The target was the RNA polymerase sigma factor 70 region 4 type 2 domain-containing protein from Thermomonosporaceae.

Target sequence: MGKNTGSFAPGLPGERMRPAVVARAFQTLPSVHREILTETVFRERSVNEAAASLGVPVDVVKVRVYHALRALSTALDAPRPTA

Starting antibody Fv, numbered sequentially along each chain: VH: EVQLVESGGGLVQPGGSLRLSCAASGFTSSNAFVNWVRQAPGKGLEWVGEIFSFSDMDTTHYAESVKGRFTISRDDSKNSLYLQMNSLKTEDTAVYYCARIGFEVSGGILSIWPGYPWGQGTTVTVSS VL: DIVMTQTPLSLSVTPGQPASISCKSSQSLVEEDVPTYLNWVLQKPGQSPQRLIYEVSNRSSGVPDRFSGSGSGTDFTLKISRVEAEDVGVYYCMQDQRGYTFGQGTKLEIK

Backbone model:
Amino acid sequence: MGKNTGSFAPGLPGERMRPAVVARAFQTLPSVHREILTETVFRERSVNEAAASLGVPVDVVKVRVYHALRALSTALDAPRPTA
Amino acid sequence: EVQLVESGGGLVQPGGSLRLSCAASGFTSSNAFVNWVRQAPGKGLEWVGEIFSFSDMDTTHYAESVKGRFTISRDDSKNSLYLQMNSLKTEDTAVYYCARIGFEVSGGILSIWPGYPWGQGTTVTVSS
Amino acid sequence: DIVMTQTPLSLSVTPGQPASISCKSSQSLVEEDVPTYLNWVLQKPGQSPQRLIYEVSNRSSGVPDRFSGSGSGTDFTLKISRVEAEDVGVYYCMQDQRGYTFGQGTKLEIK
């Protein structure tokens, strides 16, 4: 049984995405994803605080965070745009 | 450095229980998407369940075929995730894989280990 | 649950020829303000599965440009413009829009 070498695998040990790469991927997201990540990740608001700030129920915040982080991680697995 | 290792598989009788582990090395964050997927001998892939952990919330989802019998949990002190399988049936016989995407938030900076690394799998055999 | 149906279930292709795999979902995968999470996954013999295509048409890192995905709503297609020997394996479509479900798989073999 060989090692998993597919495109799902991250870079080898110790690798994480560089902040600039994450920032570029973030900018490619739909505005609803950028909005929720700004509240809950970059401003570090609790789920309740983000719900109040955005005027939506707490359960909506949870669903939006789920989809936004999913979308971000998928975008980071993509080939980079070429010039 | 991130590696995933599934363990805990074995031979068990119908009605029995097993607990599978998905251990990650290379970071300590509890924030993650973790998916369990299985493949019965000679069959296709079947999603089993997911835990999404972020901040103070955990959300689990399960395939209908395993709801009420399987539970995904985490142990942050061991940086591990578990799939508790109860009331096992012969149709649960499969190789079980875990796949993980990890996140950390510190000072408003998001660190992410993207992709879906799959471990080598752990084999569960349910037979009389 | 959303059922994913693939056709064909088996392909035998001469190297250099194109291949096409169809995937149909039992419900539309369109969701307001959310990408369509339709993926194509390849499991090569003796290996763990790997994602080829995400969000309908985007190639994952390291995937050759001879692979392309298309579709919308309920109908999706994976195309391989020129099949090579290393492309053998089982191809699955998979949705993670609402839950996770895989198609039955399409086994690709070389003639």

All structures and binding outcomes described here were predicted by a computational model, and none was measured in an assay.

## Mutant 1: VH 54 and 110

The swaps VH F54Y in CDR-H2 and VH L110F in CDR-H3 ranked worse than the starting design, the first incumbent. VH F54 had rested against target V41, V65 and L69, and VH L110 against V41. An added hydroxyl and a bulkier ring may have suited this nonpolar patch poorly, although the mutant could not be placed reliably.

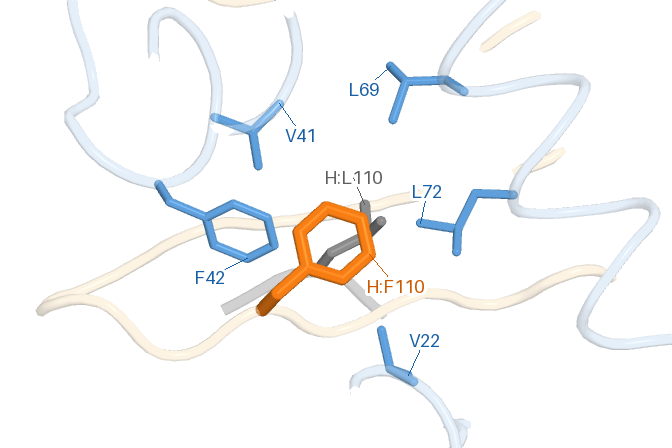
VH L110F near target V22, V41 and F42, with the old side chain in gray, the new one in orange and target residues in blue. Each close-up shows one of several predicted models, with close polar atoms joined by dashes; the discussion ignores those that don't recur across predictions.

## Mutant 2: VH 110, 111 and 117

With VH L110M, S111N and P117A, all in CDR-H3, predicted affinity decreased. VH L110 had contacted target V41 and VH S111 target R16, while VH P117 only grazed the target's N-terminal loop. The new pose was uncertain, and the old contacts did not explain the decline.

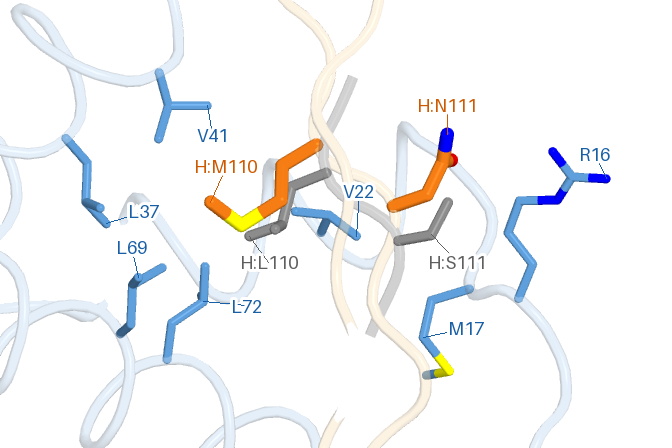
VH L110M and S111N beside target R16, M17, V22 and V41.

## Mutant 3: VH 112 and 113, VL 100

Combining VH I112E and W113N in CDR-H3 with VL Y100M in CDR-L3 made the Fv far less likely to bind, by the model. VH I112 had paired its backbone with target M17 and leaned on L76, VH W113 had lain against target R16, and VL Y100 had hydrogen-bonded to target R70. No dependable pose emerged, but a charge beside leucine and the loss of the tyrosine hydroxyl were both plausible costs.

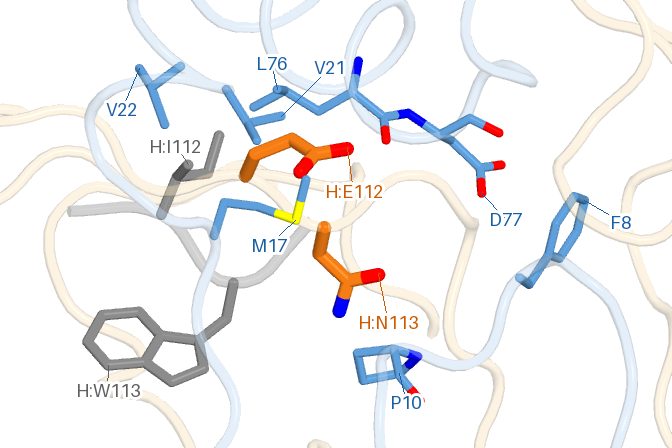
VH I112E and W113N, laid onto the incumbent's pose, near target M17, V22 and L76.

## Mutant 4: VH 103, 113 and 114

The CDR-H3 swaps VH F103V, W113Q and P114Y ranked lower than the incumbent. The original residues had met target L69, R16 and M17, respectively. Valine may have been too short to reach the leucine, or tyrosine too large for the proline's place, but the modelled complex was too uncertain to tell.

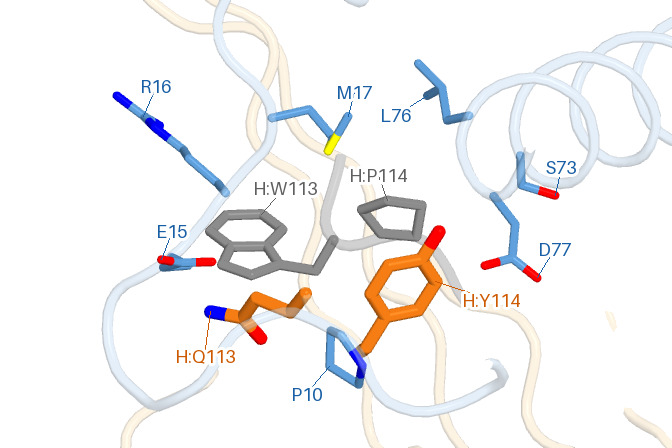
VH P114Y and W113Q, laid onto the incumbent's pose, near target E15, R16 and M17.

## Mutant 5: VH 113, VL 55 and 60

VH W113N, together with VL E55L and S60R in CDR-L2, left the ranking essentially unchanged, and the incumbent stayed. In a shifted pose, VH N113 only brushed target E15 and R16, and VL L55 gave up the glutamate's contact with target T74. VL R60 replaced a hydrogen bond to target D77 with a salt bridge, while VL Y37 and Y54 gained contacts with target A71 and A75, respectively. Gains and losses may have cancelled, and the tryptophan appeared dispensable in this setting.

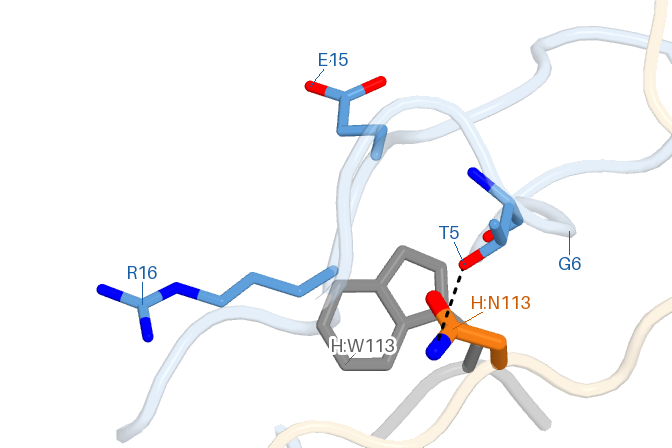
VH W113N with target T5, G6, E15 and R16.

## Mutant 6: VH 110, VL 55

The pair VH L110W and VL E55M was computed to be unfavorable. The replaced residues had touched target V41 and T74, respectively, and their successors could not be located with confidence. Phenylalanine, methionine and tryptophan at VH 110 had now all appeared in poorer mutants, suggesting a preference for leucine's shape, although none was tested alone.

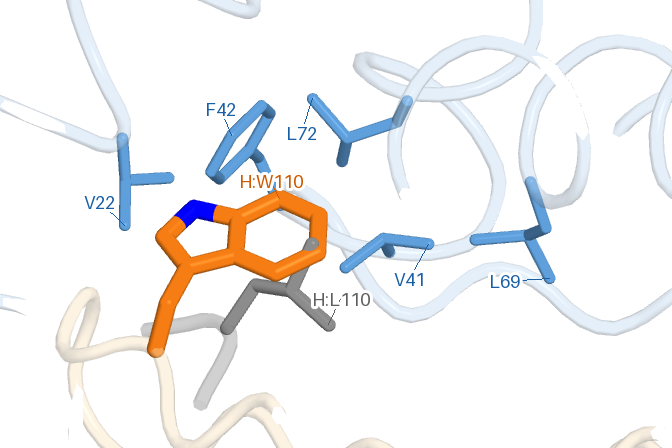
VH L110W among target V22, V41, F42, L69 and L72.

## Mutant 7: VH 57, 103 and 106

Predicted affinity decreased sharply with VH M57Y in CDR-H2 and VH F103R and S106D in CDR-H3. VH M57 had lain along target K62 and V65, VH F103 against target L69, and VH S106 at the edge of target E44. Without a trustworthy pose, the causes could only be inferred: arginine brought a charge to a nonpolar contact, and aspartate may have repelled the glutamate.

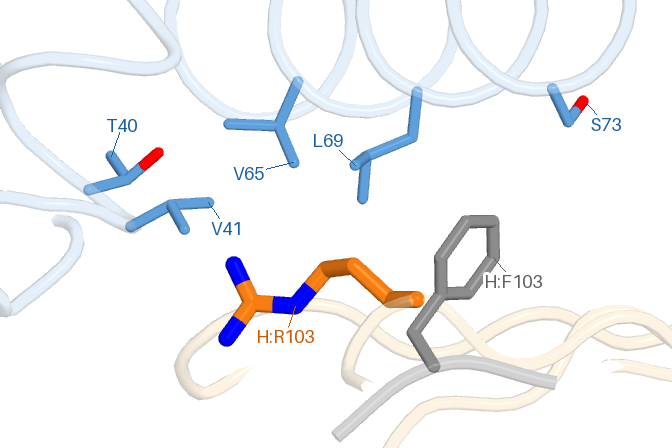
VH F103R, laid onto the incumbent's pose, near target V41, V65 and L69.

## Mutant 8: VH 103, VL 100

A mutant carrying VH F103W and VL Y100F ranked worse. Both positions remained aromatic, but the ring that had met target L69 grew, and the hydroxyl available to bond with target R70 disappeared. The new contacts were unresolved, so either change could have been responsible.

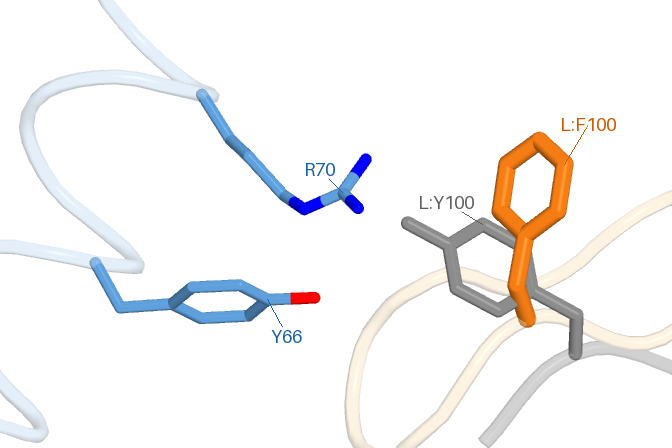
VL Y100F beside target Y66 and R70.

## Mutant 9: VH 105 and 112, VL 59

VH V105R and I112E in CDR-H3, with VL R59W in CDR-L2, were computed to be strongly unfavorable. VH V105 had contacted target V41 and E44, and VH I112 target M17 and L76, whereas VL R59 scarcely reached target P79. The model settled on no clear pose. As in mutant 3, glutamate at VH 112 accompanied a large decline, consistent with a need for a nonpolar side chain there.

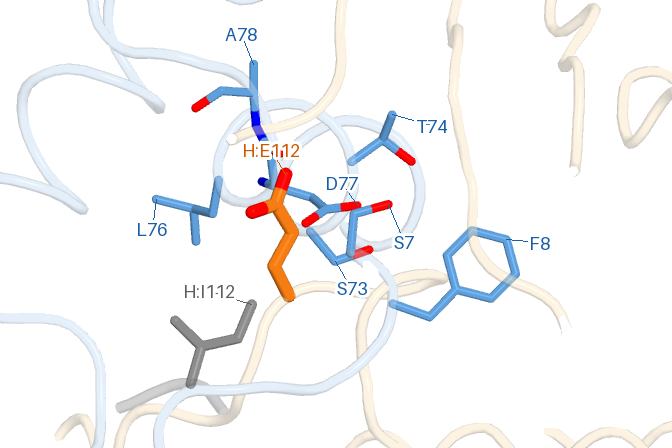
VH I112E, laid onto the incumbent's pose, near target F8, S73, L76 and D77.

## Mutant 10: VH 108, VL 60 and 100

The Fv ranked far lower with VH G108Y in CDR-H3 and VL S60I and Y100E. The original residues had all made hydrogen bonds: the VH G108 backbone to target E44, VL S60 to target D77, and VL Y100 to target R70. Replacing glycine may have strained the loop, and an isoleucine side chain cannot hydrogen-bond. Glutamate might have paired with the arginine, but no reliable pose showed whether it did.

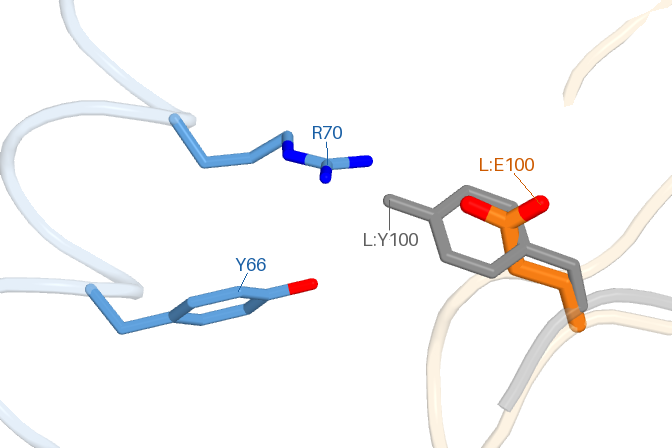
VL Y100E, laid onto the incumbent's pose, beside target Y66 and R70.

## Mutant 11: VH 33, 54 and 106

By the model, VH F33L, F54L and S106D, one in each heavy-chain CDR, made binding less likely. VH F33 had covered target Y66, L69 and R70, and VH F54 the adjoining target V41, V65 and L69. Leucines probably covered this helical surface less fully, though the pose was doubtful and the aspartate near target E44 offered another explanation.

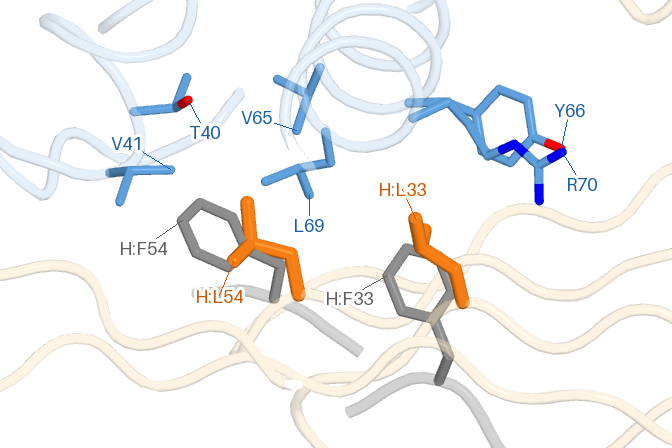
VH F33L and F54L with target V41, V65, Y66, L69 and R70.

## Mutant 12: VH 116, VL 35

With VH Y116G in CDR-H3 and VL P35K in CDR-L1, the mutant ranked far higher and became the incumbent. VH Y116 had rested on target F8, whereas the glycine only skimmed target S7, A9 and L12. VL P35 had made no consistent contact, but the lysine lay against target P30, H33 and A71.

The pose shifted, bringing VH D56 to target V47, VL E31 to target H67 and VL V34 to target P30. Removing the tyrosine may have let the target resettle, while a longer side chain drew CDR-L1 into the interface. Neither swap was isolated.

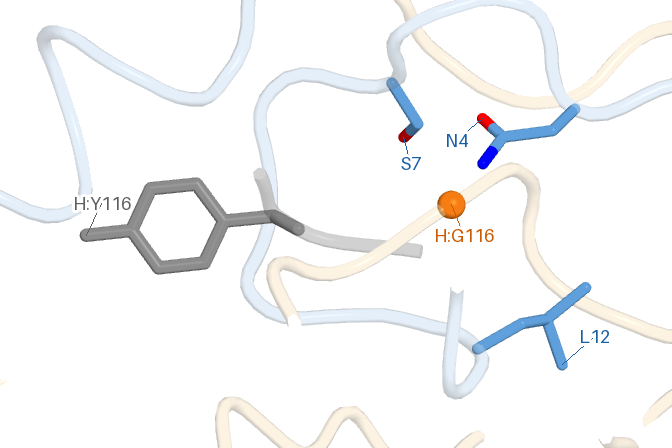
VH Y116G near target N4, S7 and L12, with the old binder laid onto the new pose.

## Mutant 13: VH 113 and 114, VL 35

Adding VH W113E and P114I and VL K35W increased predicted affinity, and all three were carried forward. VH E113 kept the contact with target R16 and added a salt bridge. VH I114 retained target M17, reached L12 and formed a backbone hydrogen bond with E15, perhaps because isoleucine has the amide hydrogen that proline lacks.

VL W35 preserved the lysine's contacts and extended to target L29, suggesting that this site rewarded a broad surface more than a charge. Elsewhere, VH V2 met target G14 and E15 and the VH G26 backbone bonded to target R16, while VL V34 lost touch with target H33. The share due to each swap remained unknown.

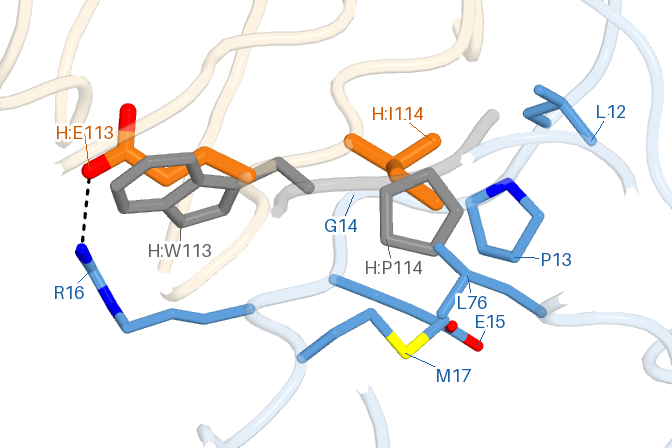
VH P114I and W113E along target L12, E15, R16 and M17.

## Mutant 14: VH 114, VL 32 and 35

VH I114Y, with VL E32W and W35M in CDR-L1, ranked worse than the new incumbent. The Fv adopted a different pose, in which VH Y114 lost the isoleucine's hold on target L12, E15 and M17. VL E32 had touched target V32 and formed a salt bridge with R64, but the tryptophan merely grazed target V60. VL M35 reached only target P30 and V32. Any of these losses could have contributed.

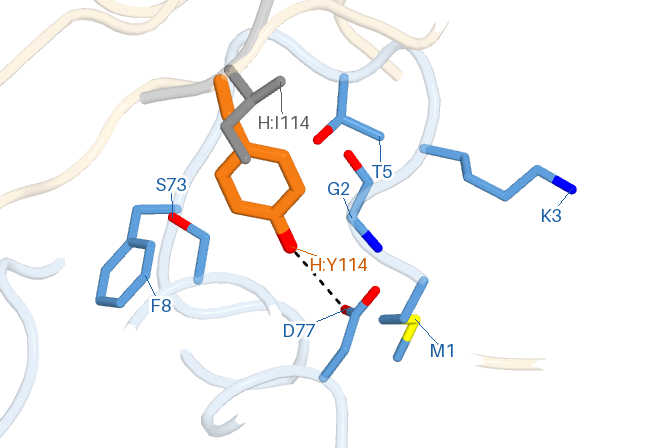
VH I114Y near target G2, F8 and S73, with the old binder laid onto the new pose.

## Mutant 15: VH 34 and 112, VL 35

The model found VH V34A in CDR-H1, VH I112V and VL W35P strongly unfavorable in combination. VH 34 had no stable target contact before or after. VH V112 kept the backbone bond to target M17 and the contacts with M17, V22 and L76, but no longer reached L72. VL P35 touched target H67 in place of the tryptophan's whole patch.

As the pose shifted, the salt bridge to target R70 passed from VH E50 to VL D96, and VH M57 left target V47 and V65. The return to proline was a likely cost, though the shorter valine or an indirect effect of the alanine may also have mattered.

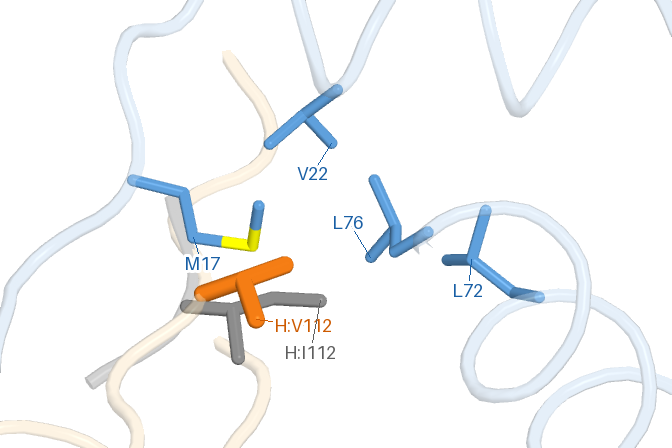
VH I112V among target M17, V22, L72 and L76.

## Mutant 16: VH 28 and 33, VL 60

VH T28S and F33L in CDR-H1, combined with VL S60F, ranked far worse. VH S28 lost a marginal contact with target R16, and VH L33 held target Y66 and R70 but not L69. VL F60 still touched target D77, without the serine's hydrogen bond. The pose also moved, separating VH I114 from target L12, VL Y37 from target R70 and VL R51 from target T74. Read with mutants 5, 10 and 11, this suggested a preference for a ring at VH 33 and a polar partner for target D77.

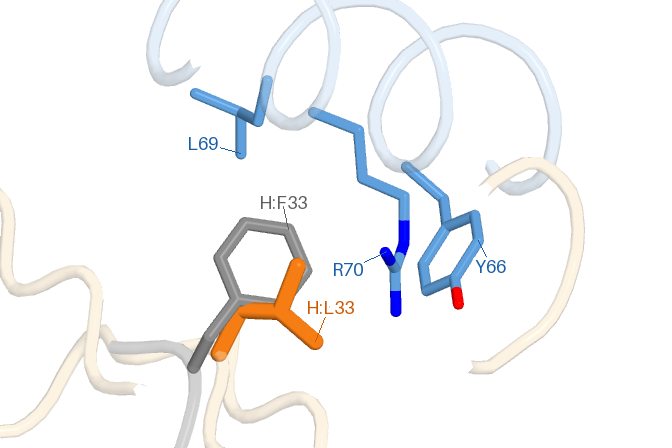
VH F33L against target Y66, L69 and R70.

## The resulting design

The best design was mutant 13, which ranked far higher than the start and had a confidently predicted interface. It differed from the starting Fv by VH W113E, P114I and Y116G and VL P35W.

Final sequence: VH: EVQLVESGGGLVQPGGSLRLSCAASGFTSSNAFVNWVRQAPGKGLEWVGEIFSFSDMDTTHYAESVKGRFTISRDDSKNSLYLQMNSLKTEDTAVYYCARIGFEVSGGILSIEIGGPWGQGTTVTVSS VL: DIVMTQTPLSLSVTPGQPASISCKSSQSLVEEDVWTYLNWVLQKPGQSPQRLIYEVSNRSSGVPDRFSGSGSGTDFTLKISRVEAEDVGVYYCMQDQRGYTFGQGTKLEIK

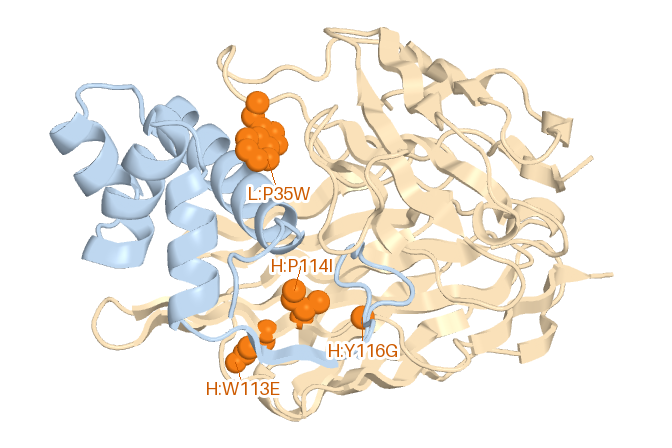
The whole final complex, with the target in pale blue, the binder in pale orange and the side chains that differ from the start as orange spheres.

## What the predictions favored

Because every mutant combined swaps, the preferences of single positions were inferred. On the target's helical face around V41, V65, Y66 and L69, the predictions favored keeping phenylalanine at VH 33, 54 and 103 and leucine at VH 110. Along the target strand from G14 to M17, they favored backbone pairing through isoleucines at VH 112 and 114, with a glutamate between them facing target R16. Glycine at VH 116 and a large side chain at VL 35 completed the best arrangement, in which tryptophan spanned target L29, P30, H33 and A71.

The target's charged residues were best served by complementary partners: VL E32 for R64, VH E50 and VL Y100 for R70, and serine, or possibly arginine, at VL 60 for D77. The predictions disfavored combinations that put a charge at VH 103 or 112, an aromatic ring at VH 110 or 114, leucine at VH 33 or a nonpolar residue at VL 60, as well as those that replaced VL Y100 or restored proline at VL 35.